# Fitting a minibinder to an NADH dehydrogenase assembly factor

An arginine sits on a strand of this target, a positive charge between a valine and a tryptophan. The protein is NADH dehydrogenase [ubiquinone] 1 alpha subcomplex assembly factor 3, from Ceratocystidaceae, or possibly one domain of it. Every structure and binding effect described here is a computational prediction, not a measurement.

Target: MGSLDVLGNLPVPGSSVTTCTPRGFKLHNGKMTDNGDAIMMFSDHVVRWRPWEHKKMGGHMRILNDKGQLDLPEEVFGVFDVMWPRPDMIIFGSGPSIAPMSPAMRDVFVRLGIRVDVLDTRNAAAQYNLLATERGVEAIAAALFPMGWKDGVGAENA

Starting 66-residue minibinder: QTIKEILKLWAKIFKKNLGKLEVINATEEEIKELIEIFEKIEDSPEQKELMKEMLKEIYGIDIEDF

The binder's first helix lies against target F42, H45, V47, V79, V82 and M83. The following loop runs along the target's strand, where binder E22 meets the arginine, R48. Each step makes substitutions in the incumbent, the best binder so far, and is compared with it.

## Step 1: K16R and L21V

With K16R and L21V, predicted affinity decreases. Binder K16 originally touches target V82, and L21 touches target V47, but the variant cannot be placed reliably. The shorter valine may lose reach, though either substitution could be responsible.

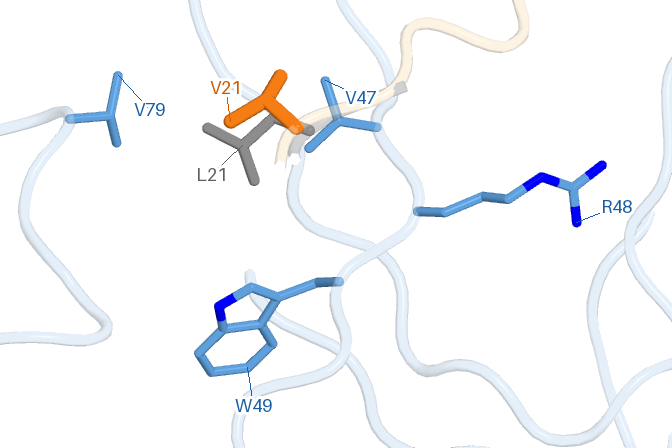
L21V near target V47, R48, W49 and V79, with the old side chain gray, the new one orange and target residues blue. Throughout, dashed lines are the polar contacts of just the one model drawn; some don't hold up in repeat predictions, and the text doesn't count them.

## Step 2: G19M

G19M increases predicted affinity. The loop glycine has no steady target contact, whereas methionine reaches target W49, R50, P51 and V76. Its flexible, nonpolar side chain probably covers surface that glycine leaves exposed. This variant becomes the incumbent.

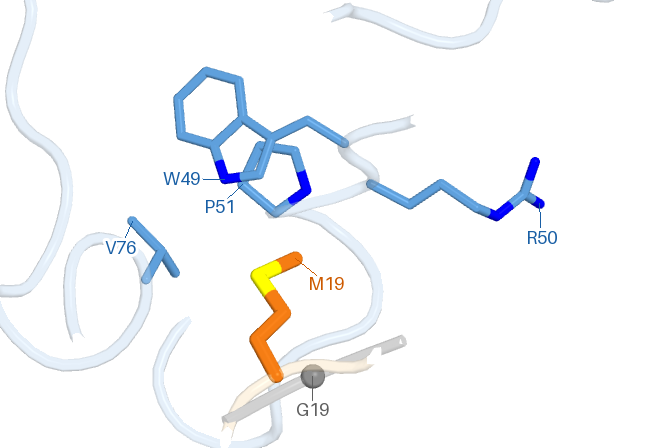
G19M with target W49, R50, P51 and V76.

## Step 3: K16R and L21F

Pairing K16R with L21F gives much lower predicted affinity. These helix and loop positions normally meet target V82 and V47, but again no dependable pose emerges. Phenylalanine may crowd the strand, although the recurring K16R is also a suspect.

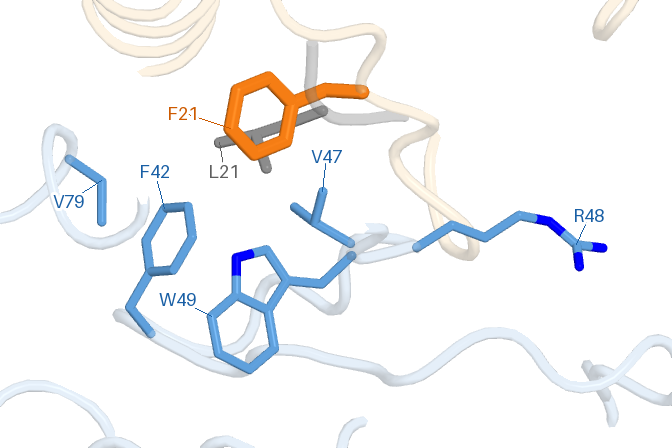
L21F near target F42, V47, W49 and V79.

## Step 4: L18D and Q47E

Predicted affinity is essentially unchanged by L18D and Q47E. The loop leucine lies against target G78 and V82; aspartate instead touches target H54 and forms a salt bridge with K55. Binder position 47, in the third helix, makes no steady contact either way. Polar gains may offset nonpolar losses, and the incumbent stays.

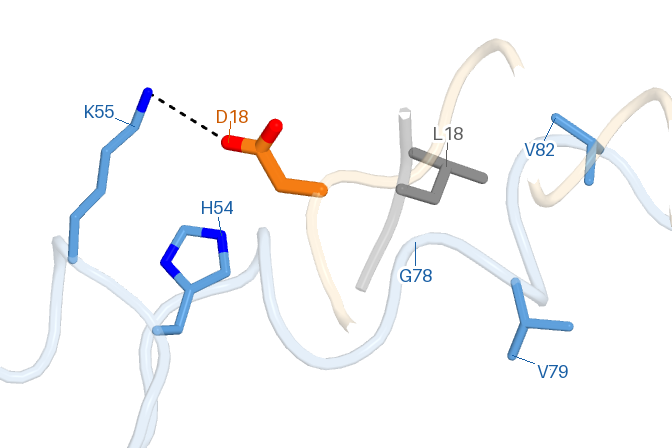
L18D with target H54, K55, G78 and V82.

## Step 5: L9F, L21I and Y59M

Together, L9F, L21I and Y59M lower predicted affinity. In the first helix, F9 keeps target M83 but trades V82 for F42. Binder I21 still meets target V47, while M59 gives up the tyrosine's marginal contact with target H45. Binder M19 also shifts from target W49 and R50 to F77 and V79, so the larger ring may disturb the wider fit.

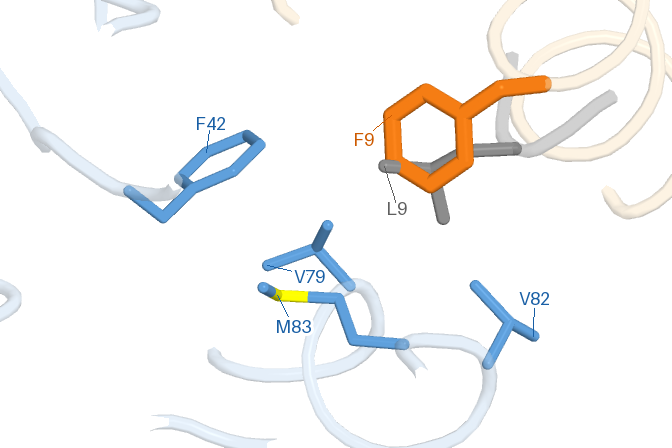
L9F with target F42, V79, V82 and M83.

## Step 6: E22W

E22W sharply decreases predicted affinity. The loop glutamate rests against target R48, forms a salt bridge with it and shares a backbone hydrogen bond. Tryptophan cannot supply the charge pair, and the binder's placement becomes uncertain.

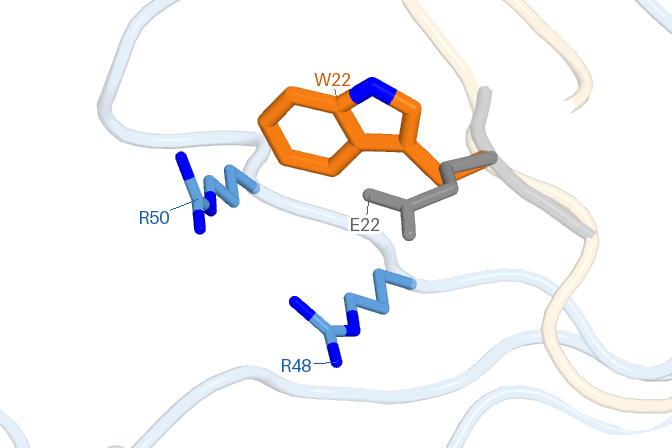
E22W near target R48 and R50.

## Step 7: E22R

Predicted affinity is far lower with E22R. A positive side chain replaces the negative partner of target R48, and no reliable pose results. Repulsion may add to the cost of the missing salt bridge.

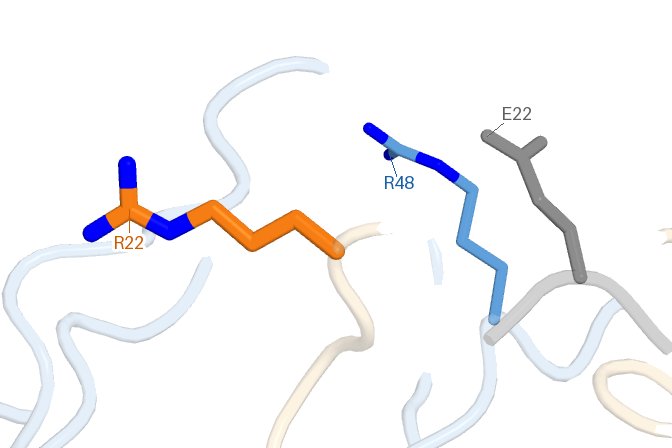
E22R beside target R48, with the variant laid onto the earlier pose.

## Step 8: L9E, M19Q and E22P

The combination of L9E, M19Q and E22P greatly decreases predicted affinity. It puts charge where the binder met target V82 and M83, and a polar amide where it met W49 and P51. Proline lacks both the charge that paired with target R48 and a backbone NH. With the pose unresolved, these liabilities cannot be separated.

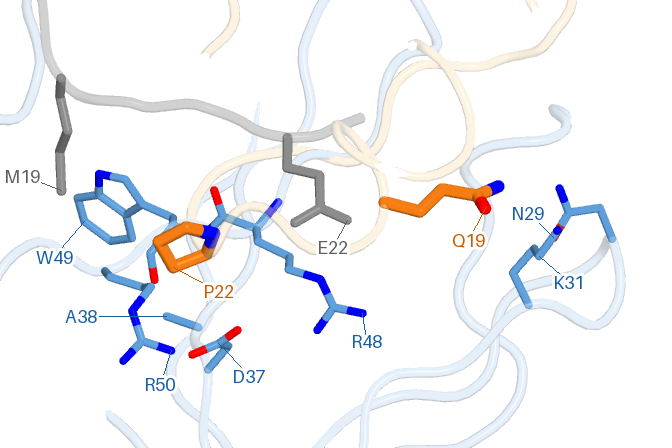
M19Q and E22P near target R48, W49 and R50, overlaid on the earlier pose.

## Step 9: E22A

E22A leaves predicted affinity much lower. Alanine adds neither bulk nor positive charge, yet the binder again has no trustworthy placement. Losing the glutamate's salt bridge to target R48 is the simplest explanation that fits tryptophan, arginine and alanine alike.

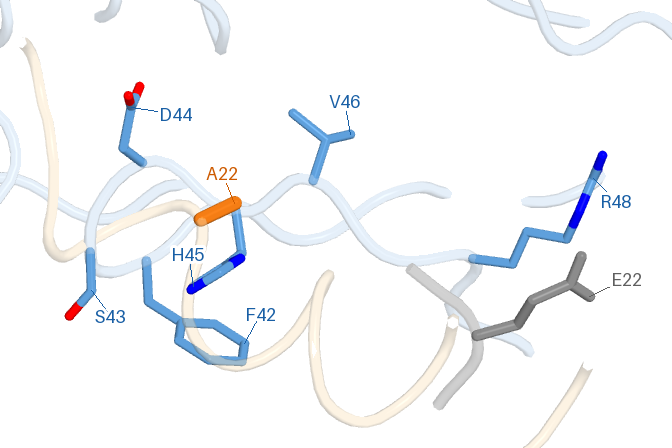
E22A with target H45, V46 and R48, overlaid on the earlier pose.

## Step 10: I24H

With I24H, predicted affinity decreases steeply. The loop isoleucine nestles against target L27, V46 and R48, and its backbone hydrogen-bonds to V46. The variant's pose is uncertain, but a flat, polar ring probably suits this largely nonpolar spot poorly.

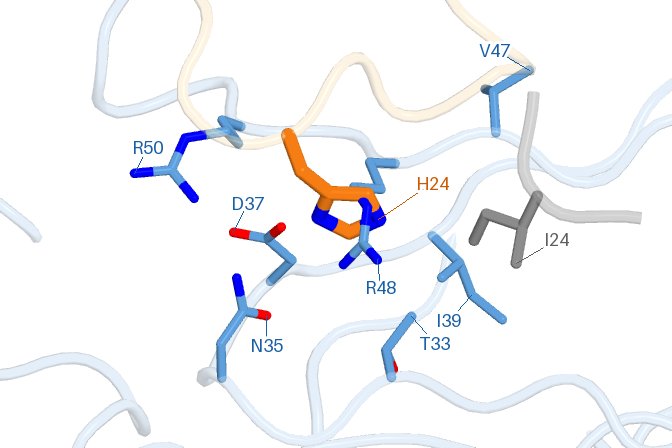
I24H near target T33, I39 and R48, overlaid on the earlier pose.

## Step 11: M19V, V23W and I24L

Predicted affinity is lower after M19V, V23W and I24L, all in the binder's loop. V19 retains only target V76, and W23 leans on target H45, which valine merely grazed. L24 keeps the isoleucine's contacts and adds target V47. Binder K12, K16 and L18 all lose target V82. Shortening residue 19 plausibly contributes, but is not tested alone.

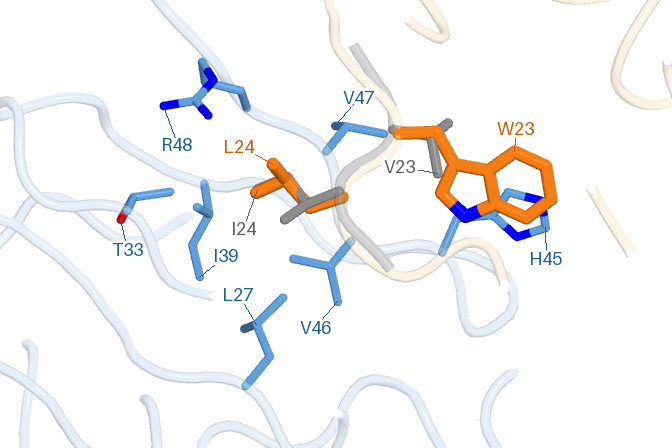
I24L and V23W with target L27, H45, V46, V47 and R48.

## Step 12: Q1M and L18D

Q1M and L18D yield higher predicted affinity. Neither residue at the binder's N-terminus holds a target contact. Binder D18 leaves target G78 and V82 to hydrogen-bond with H54; binder I13 gains target V82, while L9 loses V82 and M83. The hydrogen bond may help, but L18D made no clear difference alongside Q47E, so the credit stays with the pair. Both carry forward.

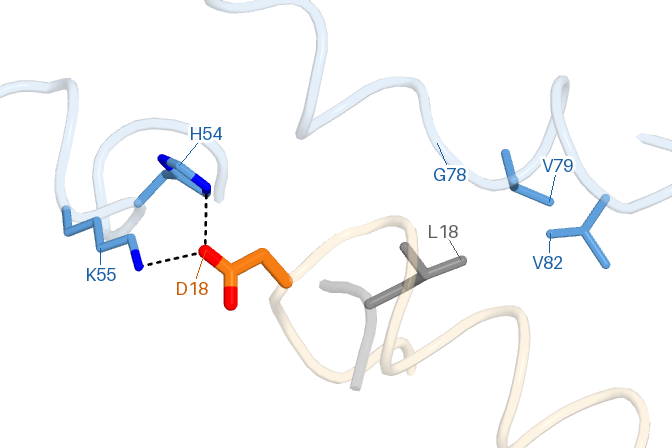
L18D with target H54, K55, G78 and V82.

## Step 13: I6V, K8N and W10F

Predicted affinity increases with I6V, K8N and W10F, all in the first helix. V6 touches target H45, a contact I6 no longer holds in the incumbent. F10 keeps target F42 and H45 but loses V47, and position 8 stays off the interface. Smaller side chains may seat the helix better, though their contributions are unresolved. This is the new incumbent.

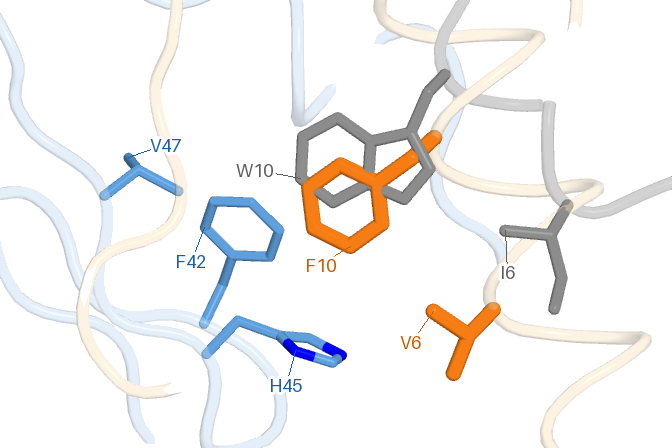
W10F and I6V with target F42, H45 and V47.

## Step 14: F14Y, E39K and I41L

F14Y, E39K and I41L decrease predicted affinity. These binder positions, in the first helix, second helix and a loop, have no steady target contact before or after. Binder N25 loses a backbone hydrogen bond to target N29, perhaps through an indirect shift in the fold.

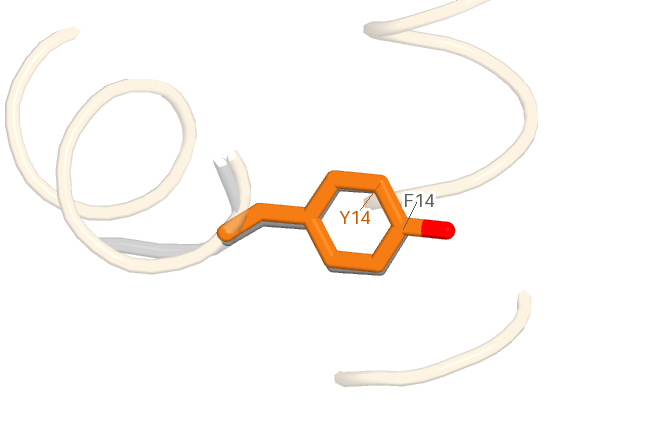
F14Y, with no target residue close enough to draw.

## Step 15: L21Y, V23F and N25H

With L21Y, V23F and N25H, predicted affinity is far lower. Y21 keeps target V47, adds M40, W49 and V79, and hydrogen-bonds to V76's backbone. F23, like valine, only skims the strand. H25 moves to target K31 and M32, abandoning the asparagine's hydrogen bonds to target N29, D44 and V46. The first helix also shifts, suggesting that the new contacts come at the expense of a better arrangement.

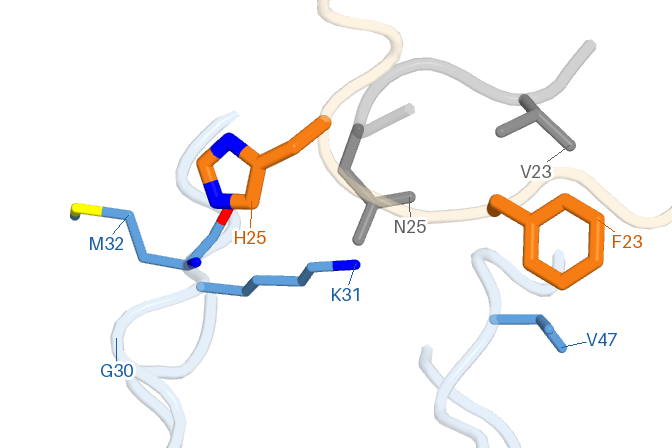
N25H and V23F near target G30, K31, M32 and V47, with the old binder laid onto the new pose.

## Step 16: N17G and F66Y

Lower predicted affinity follows N17G and F66Y. Neither binder loop position contacts the target steadily, before or after. Elsewhere contacts reshuffle: binder D18 gains target E75, while binder F10, I13 and M19 lose target H45, F42 and P51, respectively. The cause appears indirect.

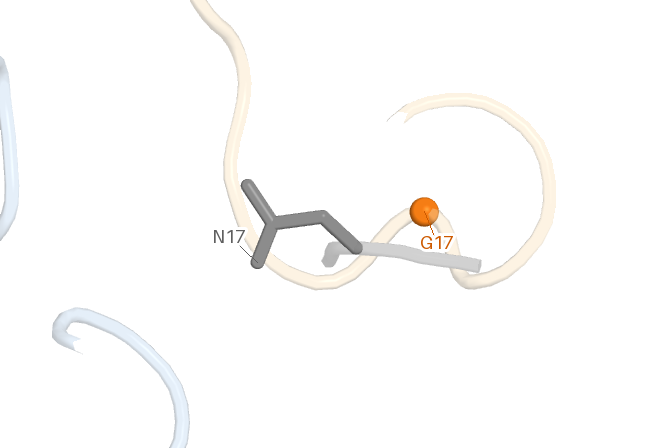
N17G, with the old binder laid onto the new pose and no target residue near enough to draw.

## Step 17: N17G and Q47E

Combining N17G with Q47E decreases predicted affinity. Both binder positions remain off the interface, yet binder I13 and M19 again lose target F42 and P51. Glycine may loosen the turn after the first helix, although N17G is never isolated.

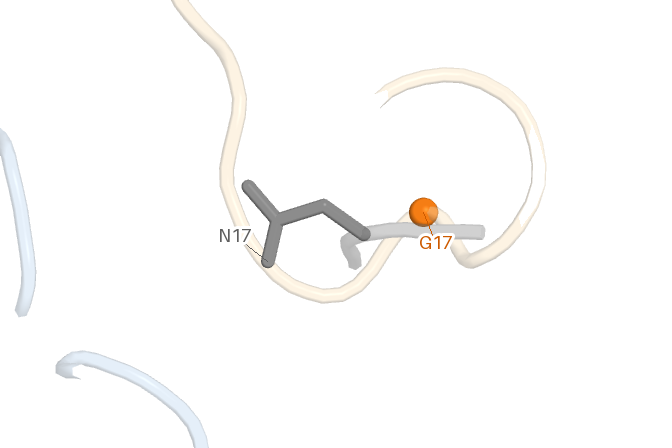
N17G, with no target residue in drawing range and the old binder overlaid on the new pose.

## Step 18: F10Y and I24Q

For F10Y and I24Q, predicted affinity is much lower. They add a hydroxyl where the helix met target F42 and H45, and an amide where the loop met target L27, V46 and R48. No convincing pose remains. Polarity at binder position 24 is a likely problem, given I24H, but the tyrosine may contribute.

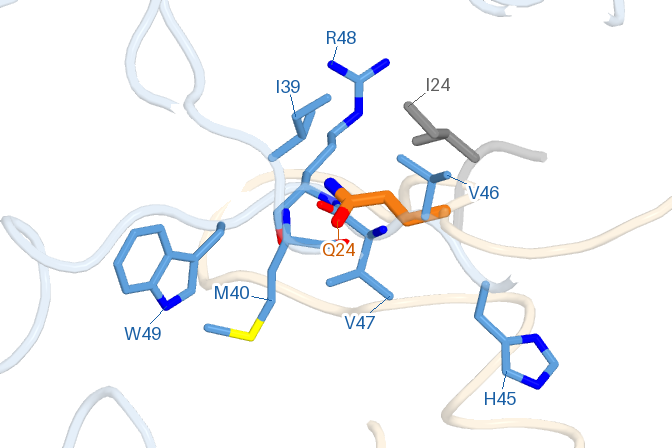
I24Q near target I39, V46 and R48, overlaid on the earlier pose.

## What this target wants

The best design comes from step 13 and carries Q1M, I6V, K8N, W10F, L18D and G19M. Its modelled interface is confident, and its predicted affinity is far higher than the starting binder's.

Final sequence: MTIKEVLNLFAKIFKKNDMKLEVINATEEEIKELIEIFEKIEDSPEQKELMKEMLKEIYGIDIEDF

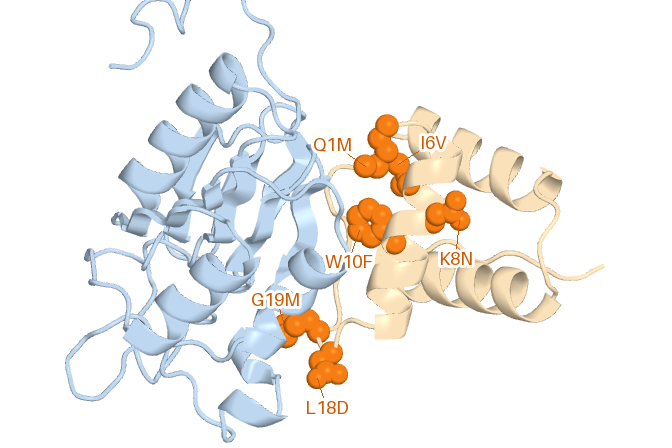
The final complex, with the target pale blue, the binder pale orange and side chains that differ from the start as orange spheres.

Along the target's strand, the predictions favor glutamate at binder position 22 to pair with R48, and an aliphatic residue at 24 against L27 and V46. Binder L21 covers target V47, and N25 hydrogen-bonds to the backbone of target D44 and V46, though neither is varied alone. At binder position 19, they favor a long, nonpolar methionine reaching target W49, P51 and V76.

The helix in the favored design offers nonpolar V6, L9, F10 and I13 to target F42, H45, V79 and M83, with binder K12 and K16 against target V82. The predictions argue most strongly against replacing the glutamate at 22 or putting a polar residue at 24. More tentatively, they discourage aromatic bulk at 21 and glycine at 17.